The target was an FxDxF family PEP-CTERM protein from the Telluria group.

Target sequence: MSAIFSAHADVVHPTVEIALVKSVGTTDQWSAGFGNTINKGSDAWFTDTYIFTPEMAGNFKVNGGVFNIYSSMAQSIVFDSVTVNGVKLKLKSTYDVDLGQGTYSAVLGNTWLSGPLKMVVHGFAGGEAPSFSASYVGTLNVRGIAAVPEPETYAMMVAGLGLVGLMARRRKQSV

Starting binder: DKVEIERIPPEKIGNMKVASVTYKYDDGTYQLDVYLGPADGPYQPVLKLYLKSYEMVKRLRKRAYEEIDKVVNVNQ

Predicted structure:
């Protein structure tokens, strides 16, 4: 039996490190897959924190999200806040009345970020069910400006794009 | 007291890979485990669903693969 008898709203889980893996056949794409299963505790509110390693240099474009699929409230997770580096993900839900199934999700569209990537997931698992087991899936996709981890390459690309924009205002890119 | 009855081998969805395993319990209910990871790396269980019928297993597996595809692909 837990020694905690207060009506706390959150179970704060230990921070998890997730390794980013470079996609074969690309020079600048990395990805991670993760998730958790929340079982009945003293309260169904939880916080999961993920740190994505290694820390990547420069600015990079990030998308991804988390989602839960449920066929009963005991398998559901309602996300009330999901962030990546403090950027709030857009919360969504669907329900199919014919199938009795639903989803709750939080989605990050392409967003420029830098520094260590950290996702914080806050949600409510299991509805009001007295016994529950609810899972969610997370993915993160990271795209850098250059496959070579050298700041000079990034700086030259930015300078080049700025120069082209000033001179020509082209819609098509040249090699 | 569960028995593995089906294993879907890893398949690529964008830069990720997805696999699943279905178990059947003695009471006639099912467990669907979905695994996810980078296509060129390890994968791990990410979803665990307890379902009343094999028809539900098929439907929720399809839905899970579709939801993963949505999040993985940068479609406009």
């Amino acid at each position: 039996m837990s020694a905690i008898f207060s009506a706390h709203a959150d179970v704060v889980h230990p921070t998890v490190e997730i390794a980013l893996v470079k996609s074969v056949g690309t020079t600048d794409q990395w990805s991670a897959g993760f998730g958790n299963t929340i079982n009945k505790g003293s309260d169904a509110w939880f916080t999961d924190t993920y740190i994505f390693t290694p820390e990547m240099a420069g600015n990079f474009k990030v998308n991804g999200g988390v989602f839960n699929i449920y066929s009963s409230m005991a398998q559901s997770i309602v996300f009330d806040s999901v962030t990546v580096n403090g950027v709030k993900l857009k919360l969504k839900s669907t329900y199919d009345v014919d199938l009795g199934q639903g989803t709750y999700s939080a989605v990050l569209g392409n967003t420029w970020l830098s520094g260590p990537l950290k996702m914080v997931v806050h949600g409510f698992a299991g509805g009001e069910a007295p016994s529950f087991s609810a899972s969610y899936v997370g993915t993160l996709n990271v795209r850098g400006i250059a496959a070579v981890p050298e700041p000079e390459t990034y700086a030259m690309m930015v300078a080049g794009l700025g120069l082209v924009g000033l001179m020509a205002r082209r819609r098509k890119q040249s090699v | 007291d569960k028995v593995e009855i089906e294993r879907i081998p890893p398949e690529k969805i964008g830069n990720m890979k997805v696999a699943s395993v279905t178990y059947k319990y003695d009471d006639g209910t099912y467990q669907l485990d979905v695994y996810l990871g980078p296509a060129d790396g390890p994968y791990q269980p990410v979803l665990k669903l307890y379902l009343k019928s094999y028809e539900m297993v098929k439907r929720l597996r399809k839905r899970a693969y579709e939801e993963i595809d949505k999040v993985v692909n940068v479609n406009q």

Every structure and effect described here came from computer prediction, and none was measured.

The first design made the substitution V71I in the binder's helix, and it was predicted to bind better. Valine had rested against the target's G64 and G65. Isoleucine kept those contacts, reached the target's F67 and T139, and made a backbone hydrogen bond to its N63. Glycines leave room on a strand's surface, and the extra carbon probably helped fill it. This design became the baseline.

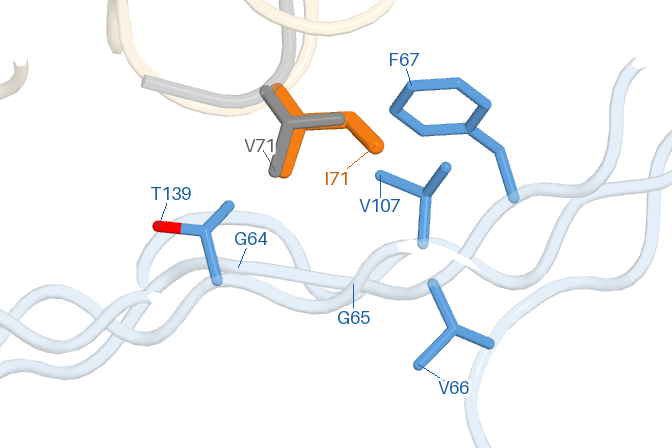
V71I near target G64, G65, F67 and T139, with the old side chain in gray, the new one in orange and target residues in blue. Only one of the repeated predictions is pictured each time, with dashes for its possible hydrogen bonds; a bond that most other predictions lack is treated as absent in the text.

Next came L60M with R61K, both in the helix, and the predicted call was better. Leucine had touched the target's I69 and Q101, while the longer, more flexible methionine also reached Y70 and S71. Neither residue at binder position 61 made steady contact. Methionine offered the more visible explanation, but the substitutions arrived together, and both were carried forward.

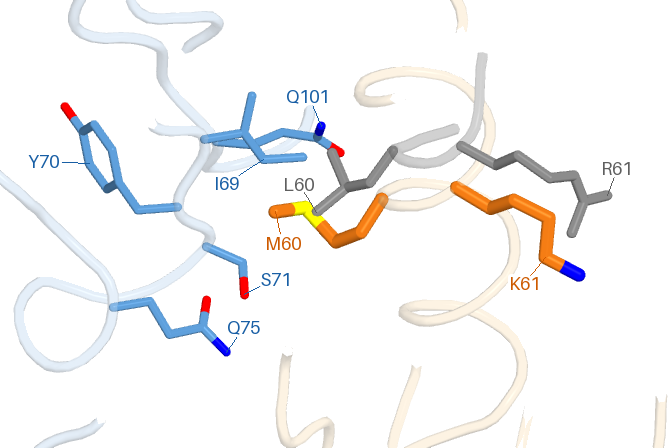
L60M and R61K, shown with target I69, Y70, S71 and Q101.

In a word, the prediction for M16F was neutral. This binder strand position had only grazed the target's S31, A32, G33 and T139. The phenylalanine ring settled more firmly against S31, A32, T139 and N141, but elsewhere the binder's R63 lost a hydrogen bond to target T103. The baseline kept its methionine.

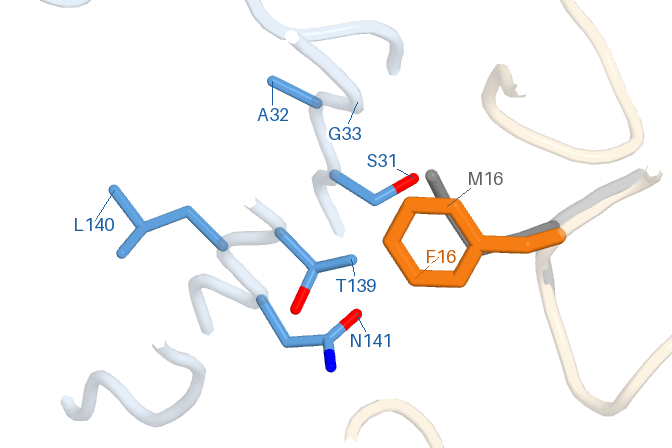
M16F beside target S31, A32, T139 and N141.

Set against the baseline, a design with P45A and R59S was superior in predicted binding. Proline, in the binder's fifth strand, had made no steady contact, whereas alanine met the target's F34. Removing proline also restores a backbone NH, which generally suits a strand. In the helix, serine preserved arginine's contact with target L99 and added a hydrogen bond to Q101. Either substitution could have helped, and both joined the baseline.

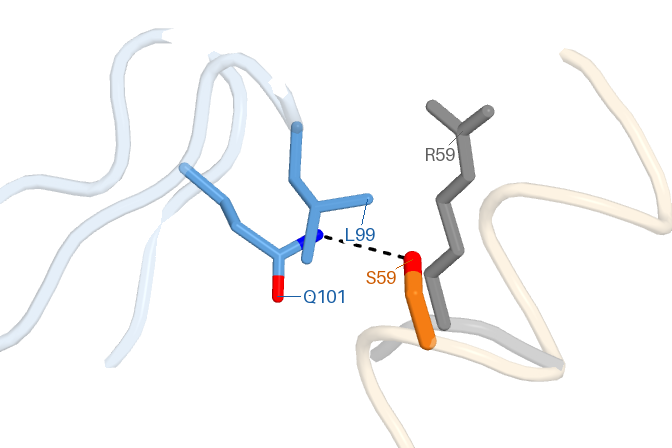
R59S with target L99 and Q101.

The predicted affinity with A45D and I71V trailed the baseline's by a wide margin. Aspartate lost alanine's contact with the target's F34, valine lost isoleucine's contacts with G65, F67, G138 and T139, and the binder shifted on the target. Valine had made contact in the starting design, so I suspected the charge introduced beside an aromatic ring, though the pair did not isolate it. Both were dropped.

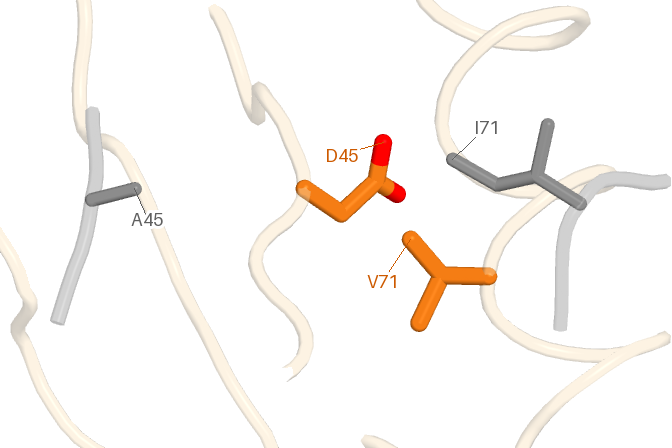
I71V and A45D, with the old binder laid onto the new pose and no target residue close enough to draw.

The N75D design was predicted to bind no differently. Asparagine, in the binder's C-terminal loop, had leaned on the target's N110 and hydrogen-bonded to its backbone. Aspartate only brushed G109 and N110. That bond seemed to contribute little, and the baseline stood.

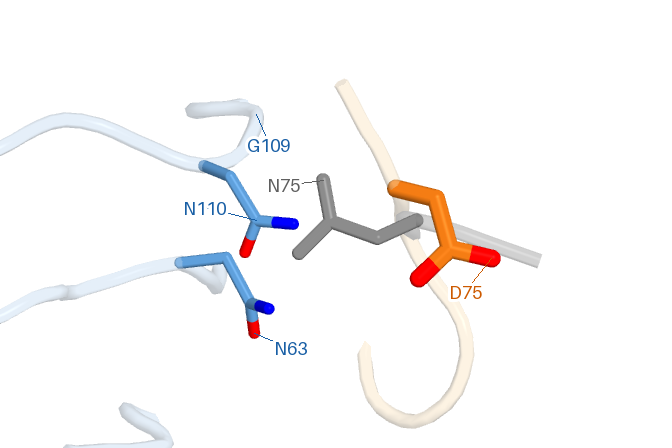
N75D near target N63, G109 and N110.

For Y50K, in the fifth strand, the predicted call was no difference. Lysine gave up the tyrosine's contact with target S133 but retained the hydrogen bond from the binder's backbone to target Q75. A backbone bond needs no particular side chain, which may explain the tolerance. Tyrosine stayed.

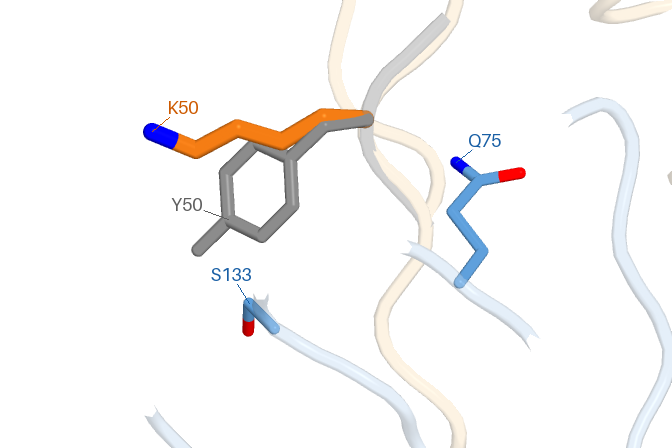
Y50K with target Q75 and S133.

M16F came up again on the updated baseline, and its predicted effect was neutral. Methionine now lay against the target's T139, and phenylalanine extended that contact to S31 and A32. The binder's P38 also reached those residues, while its I71 lost touch with target G65. Covering more of this patch brought no evident benefit, and the substitution was left out.

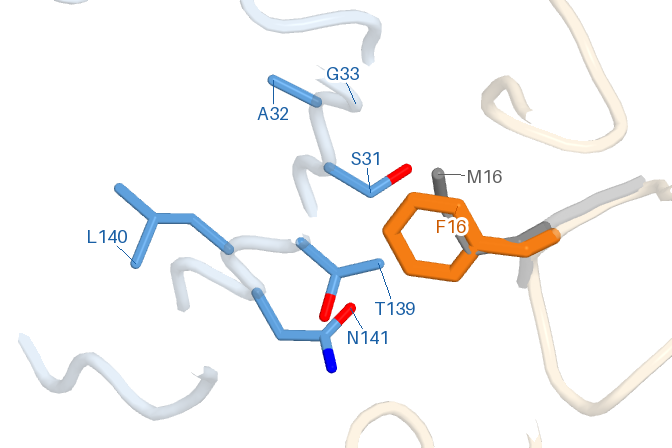
M16F on the updated baseline, beside target S31, A32 and T139.

A design combining M56Y and N75H was indistinguishable from the baseline in predicted binding. In the helix, tyrosine touched the target's S71 just as methionine had. In the terminal loop, histidine lost asparagine's hydrogen bond to target N110 and only skimmed N63 and N110. Neither ring appeared to offer anything useful, and neither was kept.

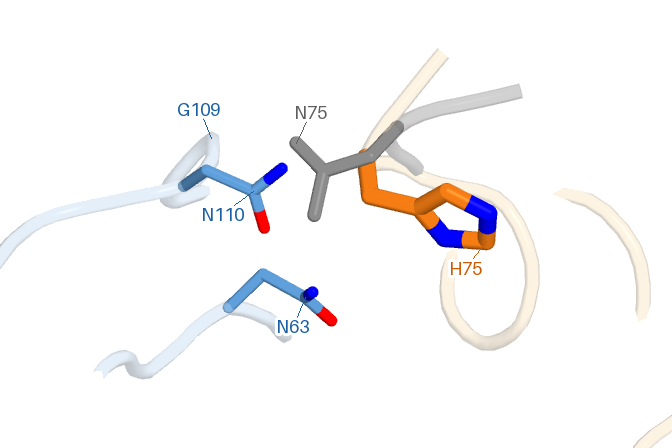
N75H near target N63, G109 and N110.

With L47K and L51F, both in the fifth strand, predicted affinity fell far below the baseline's. Leucine 47 had nestled among the target's F67, I69, S135, Y136 and V137. Lysine still touched I69 and S135 and formed hydrogen bonds to S135, but let go of the rest. The binder's neighboring K48 also lost its backbone bond to S135. Phenylalanine 51 made firmer contact with target S71, which leucine had only grazed. The likeliest cause was a charge placed on a largely hydrophobic patch, although L51F could not be ruled out. The pair was discarded.

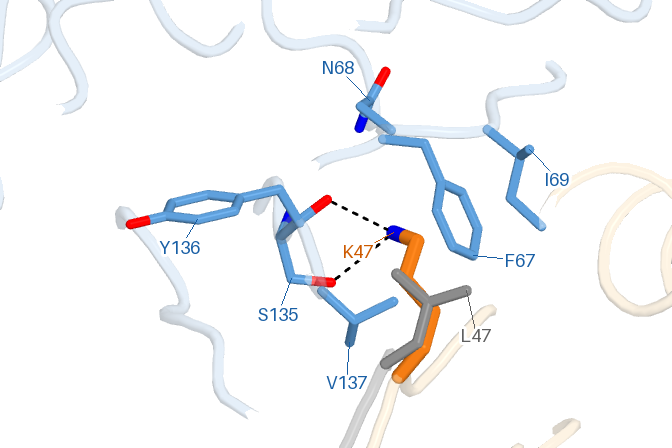
L47K among target F67, I69, S135, Y136 and V137.

The design with M56K and M60F in the helix was predicted to bind about as well as the baseline. Lysine traded methionine's contact with target S71 for a hydrogen bond to the backbone of L99. Phenylalanine covered the same target residues as methionine 60: I69, Y70, S71 and Q101. That surface seemed able to accommodate a ring without rewarding it, and both methionines remained.

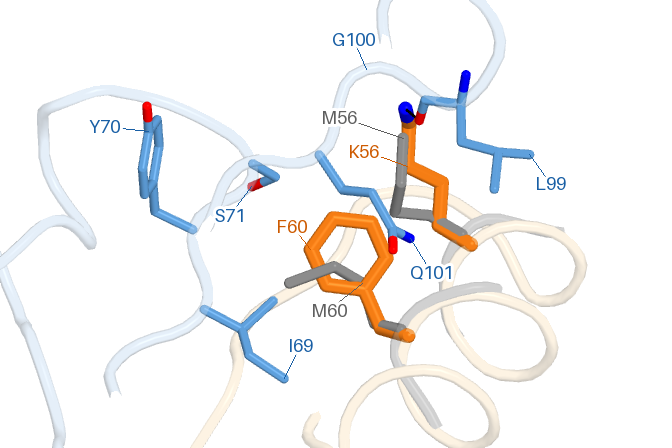
M60F and M56K with target I69, Y70, S71, L99 and Q101.

Y50W with L51M also drew a predicted call of no difference. Tryptophan kept the backbone hydrogen bond to target Q75 but, like lysine earlier, lost the contact with S133. Methionine, like the leucine before it, hardly reached the target's S71 and Q75. These side chains at the end of the strand appeared to matter little, and the baseline was unchanged.

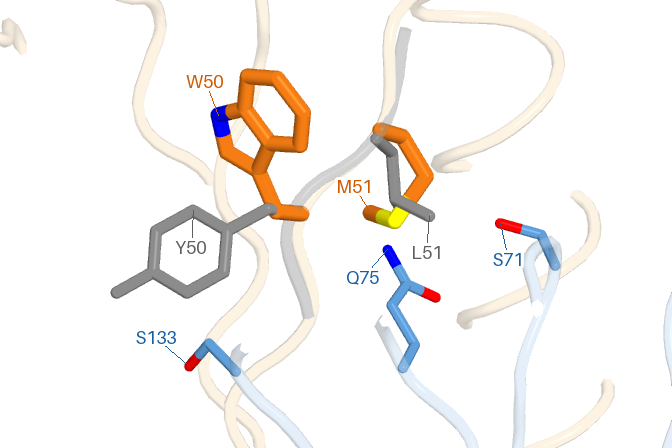
Y50W and L51M near target S71, Q75 and S133.

My one-word summary of the prediction for A45E with K48T would be worse. Glutamate touched more of the target than alanine had, adding G35 and V137 to F34, but it brought a charge to a mostly nonpolar surface. Threonine lost the backbone hydrogen bond that lysine 48 had made to target S135, and scarcely touched that residue. Either change could have been costly, and neither was retained.

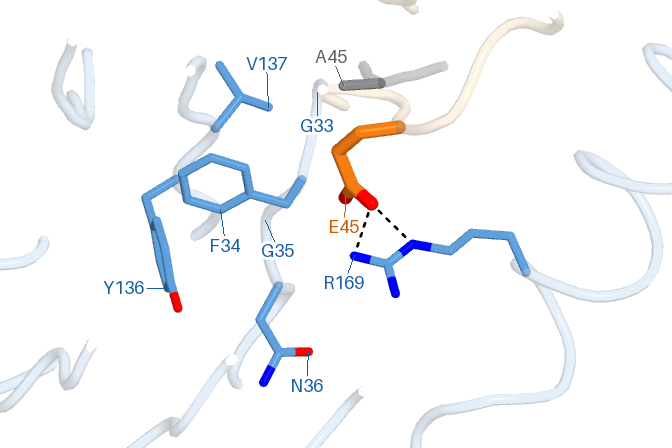
A45E against target F34, G35 and V137.

Compared with the baseline, K48H was indistinguishable in predicted binding. Histidine preserved the backbone hydrogen bond to target S135 and added a contact with T37. This suggested that the strand's backbone placement mattered more here than lysine's charge. The substitution was not adopted.

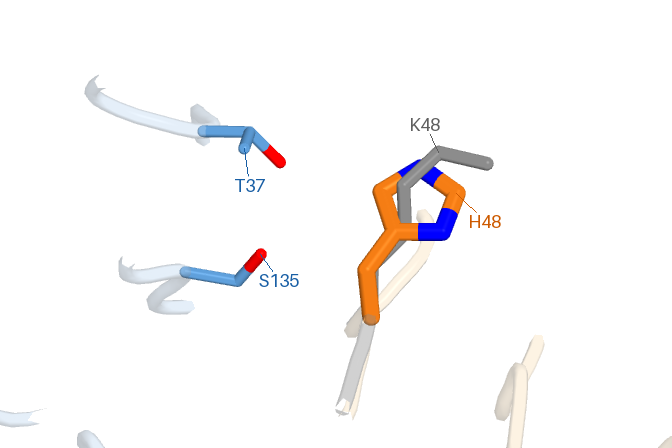
K48H with target T37 and S135.

The predicted affinity of M60L, a return to the starting residue, roughly equaled the baseline's. Leucine held on to the target's I69 and Q101 but lost Y70 and S71, while the binder's R63 swapped a hydrogen bond with target Q101 for one with T94. Methionine's extra reach was evidently dispensable in this background, another reason not to give it sole credit for the earlier gain. It stayed in the baseline.

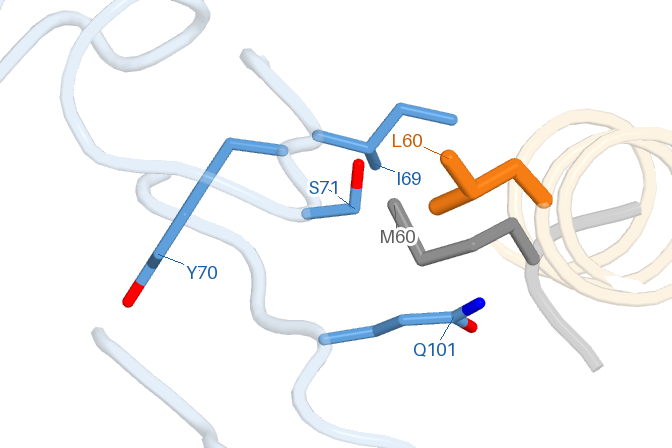
M60L beside target I69, Y70, S71 and Q101.

The design pairing K48N with N75D was predicted to bind no differently. Asparagine 48 maintained the backbone bond to target S135 and added a hydrogen bond to T37. This time aspartate 75 kept the contact with target N110, bonding to both its backbone and its side chain. Extra polar bonds may earn little when they merely replace bonds to water. Neither substitution was carried forward.

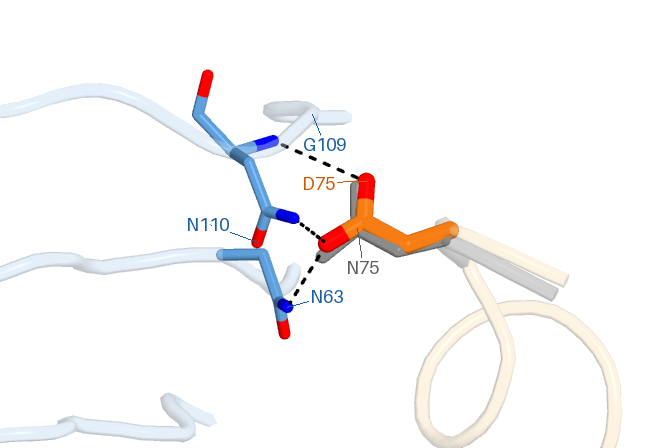
N75D in the design with K48N, near target N63, G109 and N110.

For E67K with I71K, both in the helix, the predicted call was far worse. Glutamate had lain against the target's F67 and T103 and hydrogen-bonded to T103, while isoleucine had covered G65, F67, G138 and T139. With the lysines, the binder could not be placed reliably on the target, so there were no new contacts to interpret. Positive charges flanking the target's F67 plausibly spoiled the fit, but their separate effects were unknown. Both were rejected.

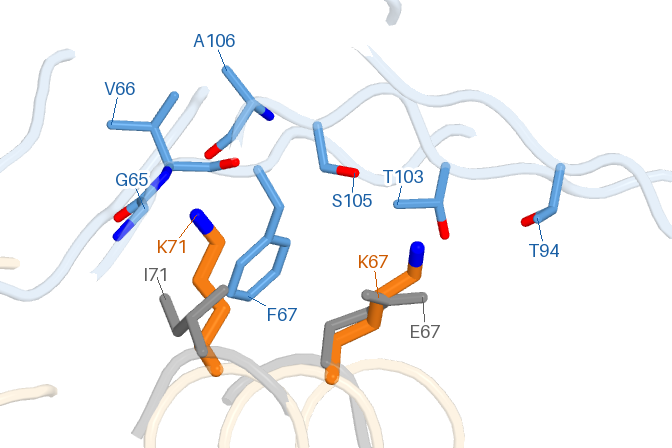
I71K and E67K laid onto the earlier design's pose, with target G65, F67 and T103.

L49V with N75A was, in a word, neutral in the prediction. In the fifth strand, valine touched the target's I69 as leucine had, so a smaller hydrophobic side chain seemed sufficient. Alanine lost asparagine's hydrogen bond to target N110 and made only glancing contact with G109 and N110, again suggesting an undemanding position. The baseline stood.

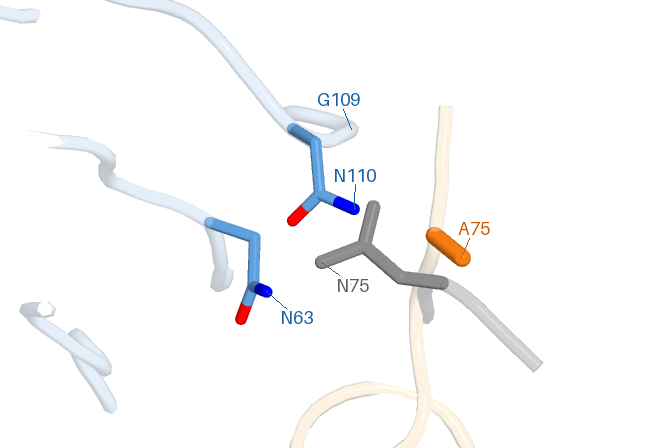
N75A near target N63, G109 and N110.

The best design overall was therefore the one carrying P45A, R59S, L60M, R61K and V71I. It was predicted to bind far better than the starting binder, with a confidently modelled interface.

Final binder: DKVEIERIPPEKIGNMKVASVTYKYDDGTYQLDVYLGPADGPYQAVLKLYLKSYEMVKSMKKRAYEEIDKIVNVNQ

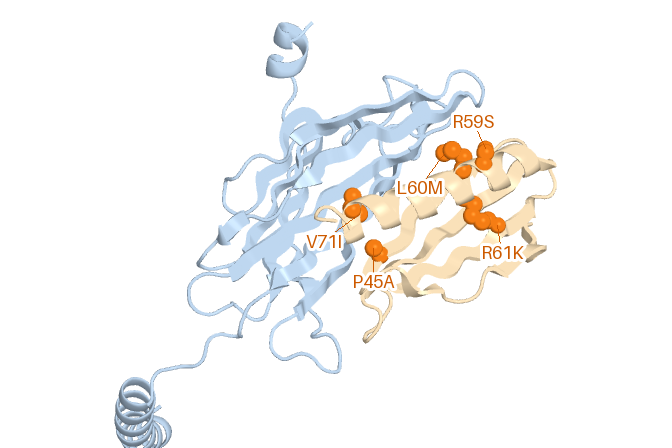
The final complex, with the target in pale blue, the binder in pale orange and side chains that differ from the start as orange spheres.

Taken together, the predictions favored a binder that laid a strand and a helix across the target's exposed strands and covered the surface around F67, I69 and V137 with hydrophobic side chains. Binder L47 sat at the center of that patch. Isoleucine at binder position 71, spanning target G65, F67 and T139, was the only substitution to improve predicted binding on its own. Alanine at binder position 45 suited target F34, while position 60 accepted methionine, leucine or phenylalanine over target I69 and Q101.

Around that core, the favored design used binder S59, R63 and E67 to hydrogen-bond with target Q101 and T103, and the backbone of binder positions 48 and 50 to bond with target S135 and Q75. Side chains at those last positions were fairly interchangeable in designs that kept the backbone bonds. Extra bulk or polar contacts at binder positions 16, 56 and 75 brought no predicted gain.

Above all, the predictions argued against charge in the nonpolar core. Every design that lost ground put an acid at binder position 45 or a lysine at 47 or 71, though always alongside another substitution. They favored keeping those positions nonpolar, with a small side chain at 45 and larger aliphatic ones at 47 and 71.